The target is a trafficking protein particle complex subunit from core chlorophytes, a group of green algae. Its site lies mostly along one helix bearing aliphatic, aromatic and charged side chains, bordered by strand and loop residues.

Target sequence: MIVCAAVIGQQNNPLYLETFQQAGTGSEGALRFHYIVHCSLDAVEEKLLQPQKTPGEPSDAYLGLLYPTEDFRVYGYVSNTRMKFILVLDDVAPKDDEMRLIFKRFHAAFIDAVSNPFYTVNTPITSPSFDASIRTIMTTV

The binder is a helical miniprotein of 65 residues, which starts as: PSEKEIRERIFWMAGTEFAKGPYSAKERRRNGKPFERFFNSFSLKELLRMSPKEIVERFVREVLN

The two are predicted to dock like this:
Amino acid sequence: MIVCAAVIGQQNNPLYLETFQQAGTGSEGALRFHYIVHCSLDAVEEKLLQPQKTPGEPSDAYLGLLYPTEDFRVYGYVSNTRMKFILVLDDVAPKDDEMRLIFKRFHAAFIDAVSNPFYTVNTPITSPSFDASIRTIMTTV
Amino acid sequence: PSEKEIRERIFWMAGTEFAKGPYSAKERRRNGKPFERFFNSFSLKELLRMSPKEIVERFVREVLN
Repeated sequence: MIVCAAVIGQQNNPLYLETFQQAGTGSEGALRFHYIVHCSLDAVEEKLLQPQKTPGEPSDAYLGLLYPTEDFRVYGYVSNTRMKFILVLDDVAPKDDEMRLIFKRFHAAFIDAVSNPFYTVNTPITSPSFDASIRTIMTTV
Repeated sequence: PSEKEIRERIFWMAGTEFAKGPYSAKERRRNGKPFERFFNSFSLKELLRMSPKEIVERFVREVLN
């Protein structure tokens, strides 16, 4: 089950970070996913520094599993504009093809949200329609 | 912004300061629950009196050492 989704800007600033399916509810554990996502950025940078070893092939946006913790598995995706997308799962993840599709939908929803002429670049995404879209994507797959 | 949102922003900035220290990524991941518990021991008023760097320095001194 996907329990947290985050969008992280180019300055490693959170633009969106929300929990789903009652994960991290209440005061207890509210910051747990902020910490998990923050720590995942080290793994993102590590993967981005590794060459693909396949000359001429474009870099894959999907980073795959960044790291497992005792309770969670953390997955990453980086757009061509260096926006970072993080998903935290509390159980066995779907296969890579399904994970890629989920991230593709996540990225598309982000593009829709930031294409709004009233959106200010590199600021938190507070759009209720974006949040509703993300919650639909993350809870139906 | 709500008190919850302000605490989240301070927490994220403190995490960034913790990442600048001598601890490896693996060590920082392991310290998540202690760090969260330490952070949650402060009221918002107390947090606003400290820099993110000071929060981390106190965590290292009072919890890890």

All structures and binding effects described here are computed, and none has been measured.

The binder's first helix sets Glu8, Phe11, Trp12 and Thr16 against the target helix, around Leu31, His34, Tyr35 and His38. Its second helix runs alongside, from target Asp42 back to Leu31 and Arg32. Each mutant is made from the template, the best design so far, which at first is the starting sequence.

The mutant W12T/F35I is predicted to bind far worse. In the template, Trp12 nestles among target Ile8, Pro14, His34, Val37, His38 and Leu41 and hydrogen-bonds to the backbone of Asn12, while binder Phe35 rests on target Tyr35. The mutant has no reliable placement. Threonine probably cannot fill the space of an indole, though either substitution may contribute.

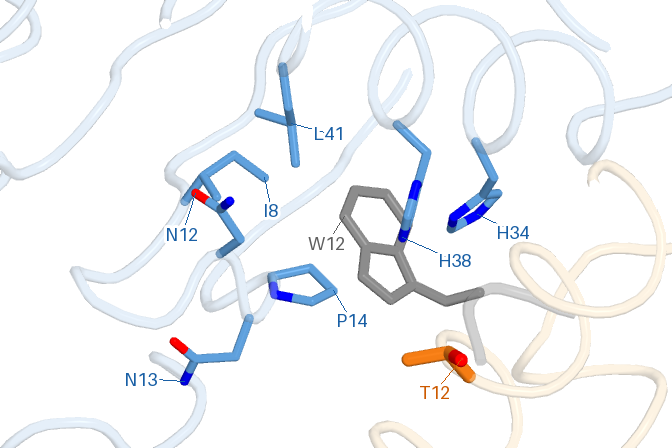
W12T near target Pro14, His34 and His38, with the old side chain gray, the new one orange and target residues blue. Only one of the repeated predictions is pictured each time, with dashes for its possible hydrogen bonds; the description keeps to bonds found in a majority of the models.

Combining F18L, F39I and L44F gives a mutant that ranks far lower. Template Phe18 only grazes target Tyr35, Phe39 of the second helix lies against target Leu31, and Leu44 of the third makes no lasting contact. With no dependable model of the new complex, the loss cannot be traced to one substitution.

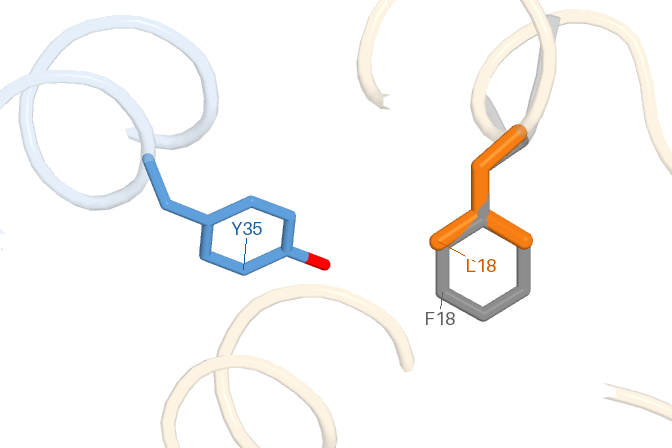
F18L beside target Tyr35.

E8P with E36H is predicted to destabilize the complex greatly. Both original glutamates touch target Leu31, with Glu8 also meeting target His34 and Glu36 target Arg32. The new contacts are uncertain, but proline may distort the first helix, and histidine removes a negative charge near the arginine.

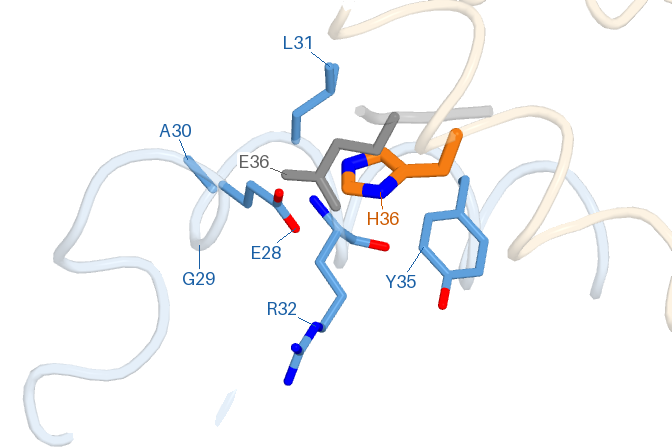
E36H near target Leu31, Arg32 and Tyr35.

At the same positions, E8N and E36D also rank far below the template, leaving no well-defined binding mode. Aspartate keeps the charge, but both new side chains are shorter and may fail to reach the surface around target Leu31.

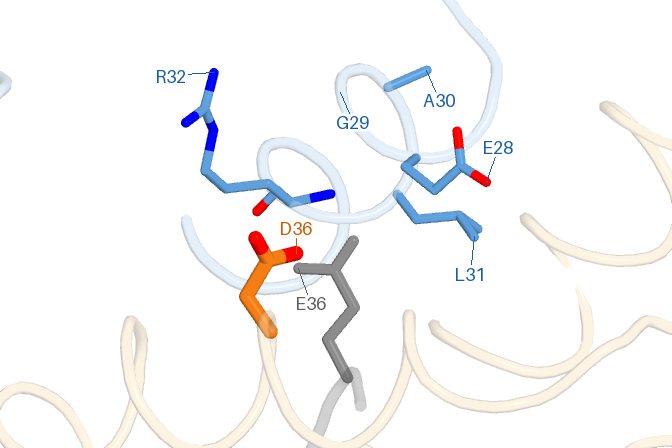
E36D with the target stretch from Glu28 to Arg32.

Much worse binding is predicted for E8D/F11L/G32N. Template Phe11 spans target Leu31, His34 and Tyr35, sharing the first two with binder Glu8, while Gly32 in the second helix scarcely meets the tyrosine. The mutant cannot be positioned with confidence; shrinking residues 8 and 11 plausibly thins the packing of the first helix.

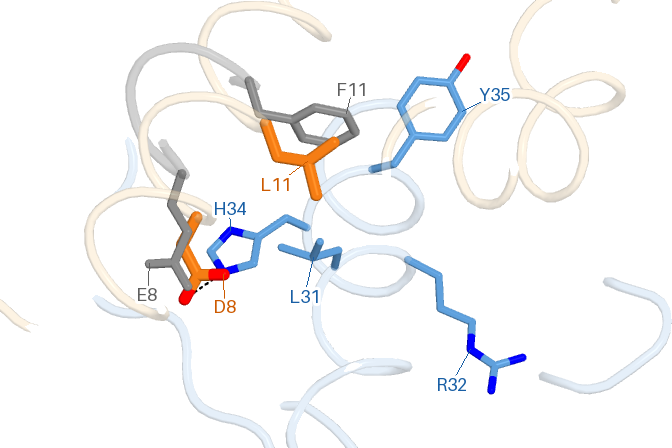
F11L and E8D near target Leu31, His34 and Tyr35.

The mutant G15H/A19Y/E36Y ranks far lower. The small Gly15 and Ala19 of the first helix only brush target His38, and Glu36 leans on target Leu31 and Arg32. Rings at all three positions may crowd the interface, although no trustworthy structure shows where.

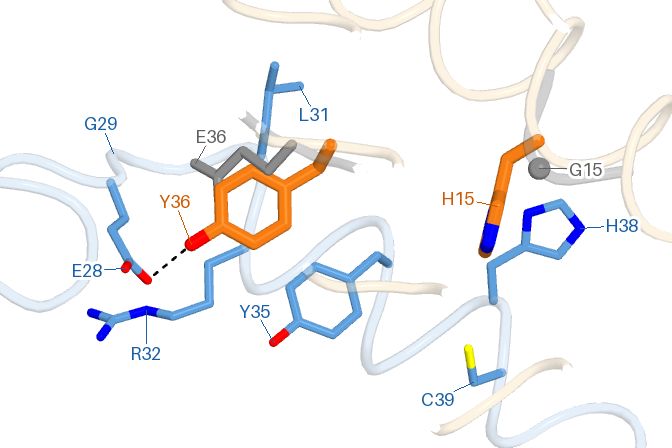
E36Y and G15H with target Leu31, Arg32, Tyr35 and His38.

Together, G32W, E36N and F39M are predicted to destabilize the complex severely. All lie in the second helix, where the original residues face target Tyr35, Arg32 and Leu31. The mutant's arrangement is unresolved. Tryptophan may not fit where glycine stood, and the other substitutions may loosen the cover over target Leu31.

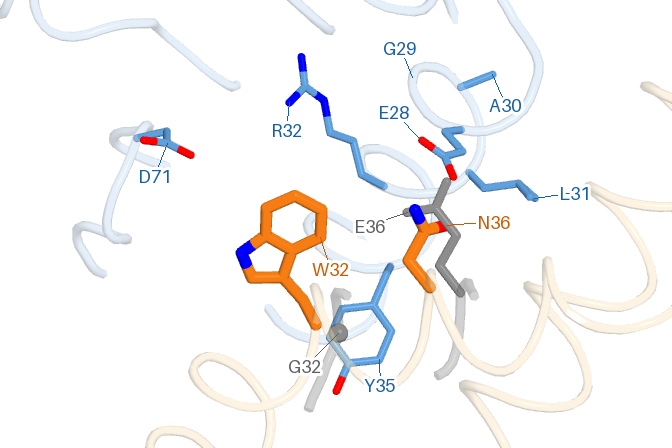
E36N and G32W near target Leu31, Arg32, Tyr35 and Asp71.

With W12L, R29L and E36T, the design is predicted to bind far worse. Besides Trp12 and Glu36, it gives up Arg29, which lies against target Cys39 and Tyr67, and no convincing complex emerges. Leucine keeps position 12 hydrophobic, but has neither the breadth of an indole nor its hydrogen-bond donor.

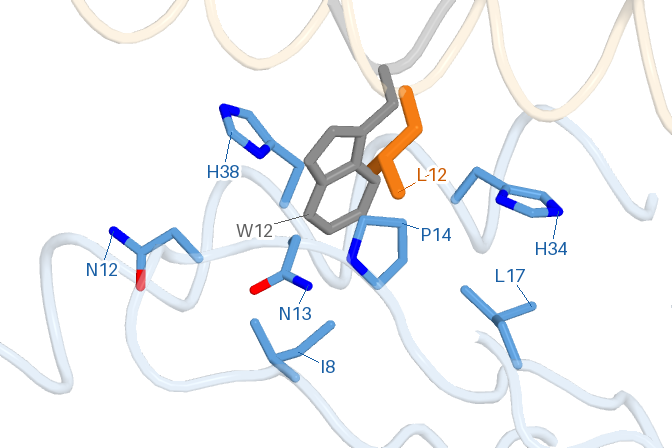
W12L among target Ile8, Pro14, Leu17, His34 and His38.

F11I/W12V/T16S ranks far beneath the template. It removes the neighboring aromatic rings that meet target His34 and alters Thr16, which hydrogen-bonds to target His38 through both backbone and side chain. New contacts cannot be assigned. Serine retains a hydroxyl, so the lost rings are the likelier cause, though this is an inference.

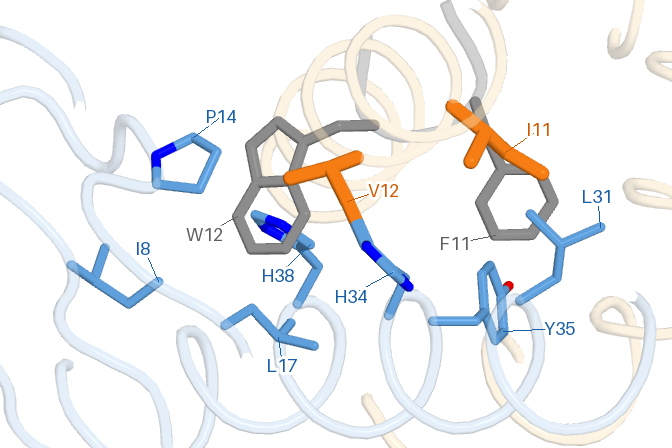
W12V and F11I with target Pro14, Leu31, His34 and Tyr35.

The pair K33D and F39L is predicted to bind much worse. Template Lys33 sits close to the like-charged target Arg32, so an aspartate might be expected to help, yet the mutant finds no secure orientation. Losing the Phe39 ring from target Leu31 may be costly, or aspartate may weaken the second helix; the contacts do not decide.

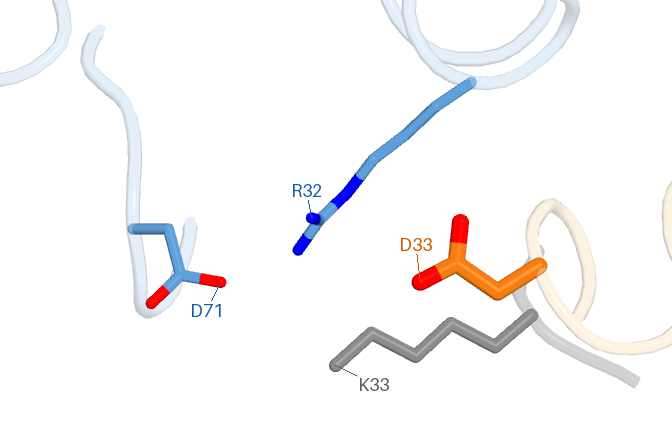
K33D, laid onto the template's pose, near target Arg32 and Asp71.

A large destabilization of the complex is predicted for W12S/R29V/N31V. Binder Asn31 hardly reaches target Tyr35, whereas Trp12 and Arg29 both press against the target. The mutant's position is indeterminate. Serine would leave the tryptophan's pocket largely empty, and valines are generally poor helix formers.

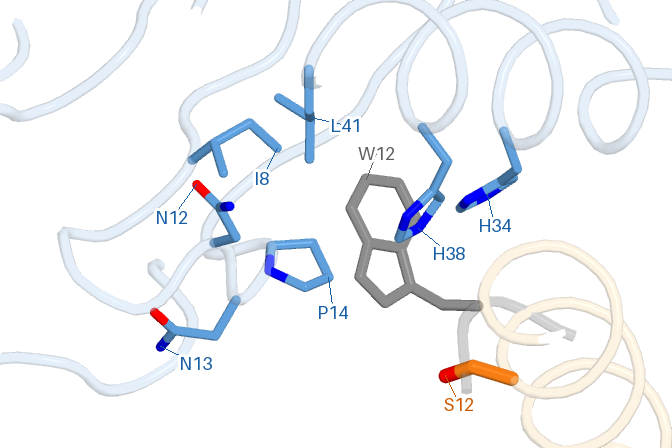
W12S near target Ile8, Asn12, Pro14, His38 and Leu41.

The mutant N31F/N40L is predicted to bind better and becomes the template. In the second helix, Asn40 only skims target Leu31, whereas Leu40 packs against it. Phe31 remains as marginal to target Tyr35 as the asparagine was. The new hydrophobic contact between leucines is the more evident explanation, but neither substitution is tested alone.

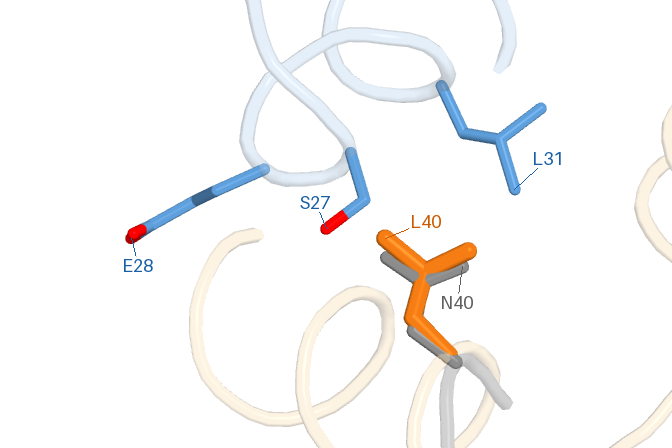
N40L beside target Ser27, Glu28 and Leu31.

Adding G15A, F18L and A19K gives a mutant that ranks higher than this template, and all three are carried forward. Ala15 settles against target Tyr35 and His38, where glycine only brushed the histidine. Leu18 packs against the same tyrosine, which Phe18 merely grazed. Lys19, replacing an alanine with no persistent contact in this template, lies along target His38 and forms a salt bridge with Asp42. The first helix thus seems to gain both closer fit and charge pairing. F18L also appeared in a mutant that ranked far lower, so its companions or background evidently matter.

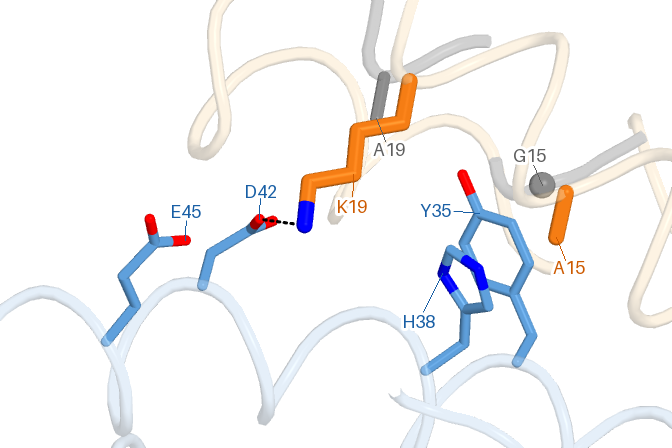
G15A and A19K with target Tyr35, His38, Asp42 and Glu45.

F11Y with A15Q is predicted to destabilize the complex. Tyr11 keeps the partners of Phe11, and Gln15 retains alanine's packing while adding a hydrogen bond to the backbone of target Tyr35. Elsewhere, however, Trp12 loses its packing against target His34, and Lys19 its packing against target His38. The larger side chains may displace their neighbors at a cost the new bond does not repay.

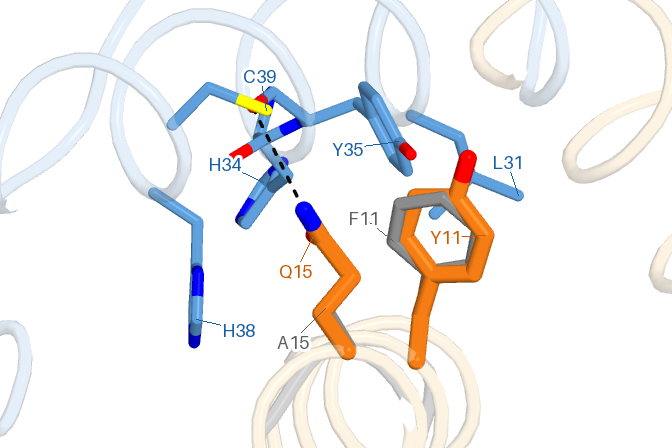
F11Y and A15Q near target Leu31, His34, Tyr35 and His38.

The substitutions W12F, R28W and E36Q leave the design ranking far lower. Template Arg28 forms a salt bridge with target Asp42 and hydrogen-bonds through its backbone to target Tyr35. No reliable complex is obtained. Phenylalanine lacks the indole's donor, tryptophan cannot keep the salt bridge, and glutamine removes the charge beside target Arg32; any of these could matter.

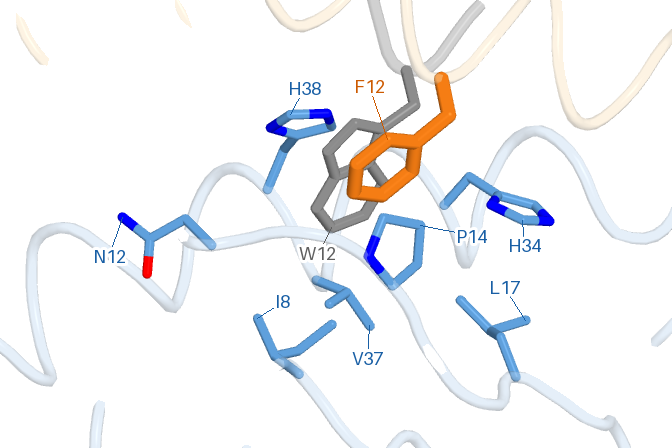
W12F among target Ile8, Asn12, Pro14, His34, Val37 and His38.

The mutant F11Y/T16H is predicted to bind worse. Tyr11 again preserves the contacts of Phe11, but His16 makes only glancing contact with target His38, and both of threonine's hydrogen bonds disappear. Binder Lys33 no longer sits close to target Arg32, a relief that apparently does not compensate. The lost bonds offer a reason, though F11Y is common to this mutant and F11Y/A15Q and may carry its own cost.

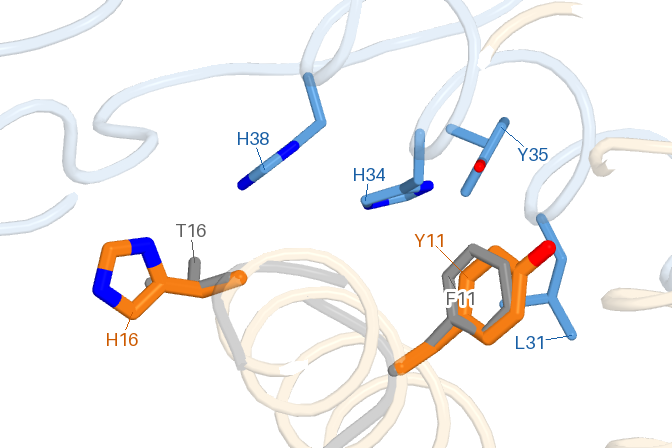
F11Y and T16H with target Leu31, His34, Tyr35 and His38.

The best design overall carries G15A, F18L, A19K, N31F and N40L. It ranks far higher than the start, and its interface is predicted with confidence.

Final sequence: PSEKEIRERIFWMAATELKKGPYSAKERRRFGKPFERFFLSFSLKELLRMSPKEIVERFVREVLN

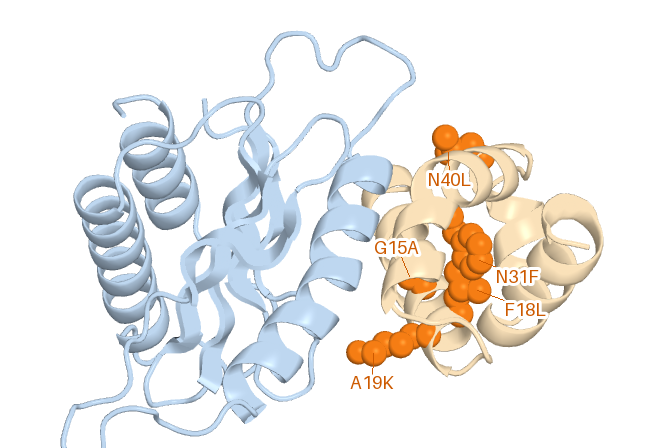
The final complex, with the target pale blue, the binder pale orange and the side chains that differ from the start as orange spheres.

The predictions favor a binder that covers target Leu31, His34, Tyr35 and His38 closely and offers positive charge to Asp42. On the binder's first helix, this means tryptophan at 12 to fill the pocket and bond to the backbone of target Asn12, phenylalanine at 11, and threonine at 16 to hydrogen-bond with target His38. A small alanine at 15, leucine at 18 and lysine at 19 are favored as a group. On the second helix, Arg28 pairs with target Asp42, Arg29 rests on target Cys39 and Tyr67, and Phe35 meets target Tyr35, while Glu36, Phe39 and Leu40 surround target Leu31.

The predictions disfavor every mutant that replaces binder Glu8, Phe11, Trp12, Thr16, Glu36 or Phe39, even conservatively, and those with a side chain larger than alanine at 15. Because the substitutions always come in combination, these are cautions about positions whose separate contributions remain unknown. The modelled gains come from keeping the established contacts and giving marginal positions beside them side chains that reach the target without crowding their neighbors.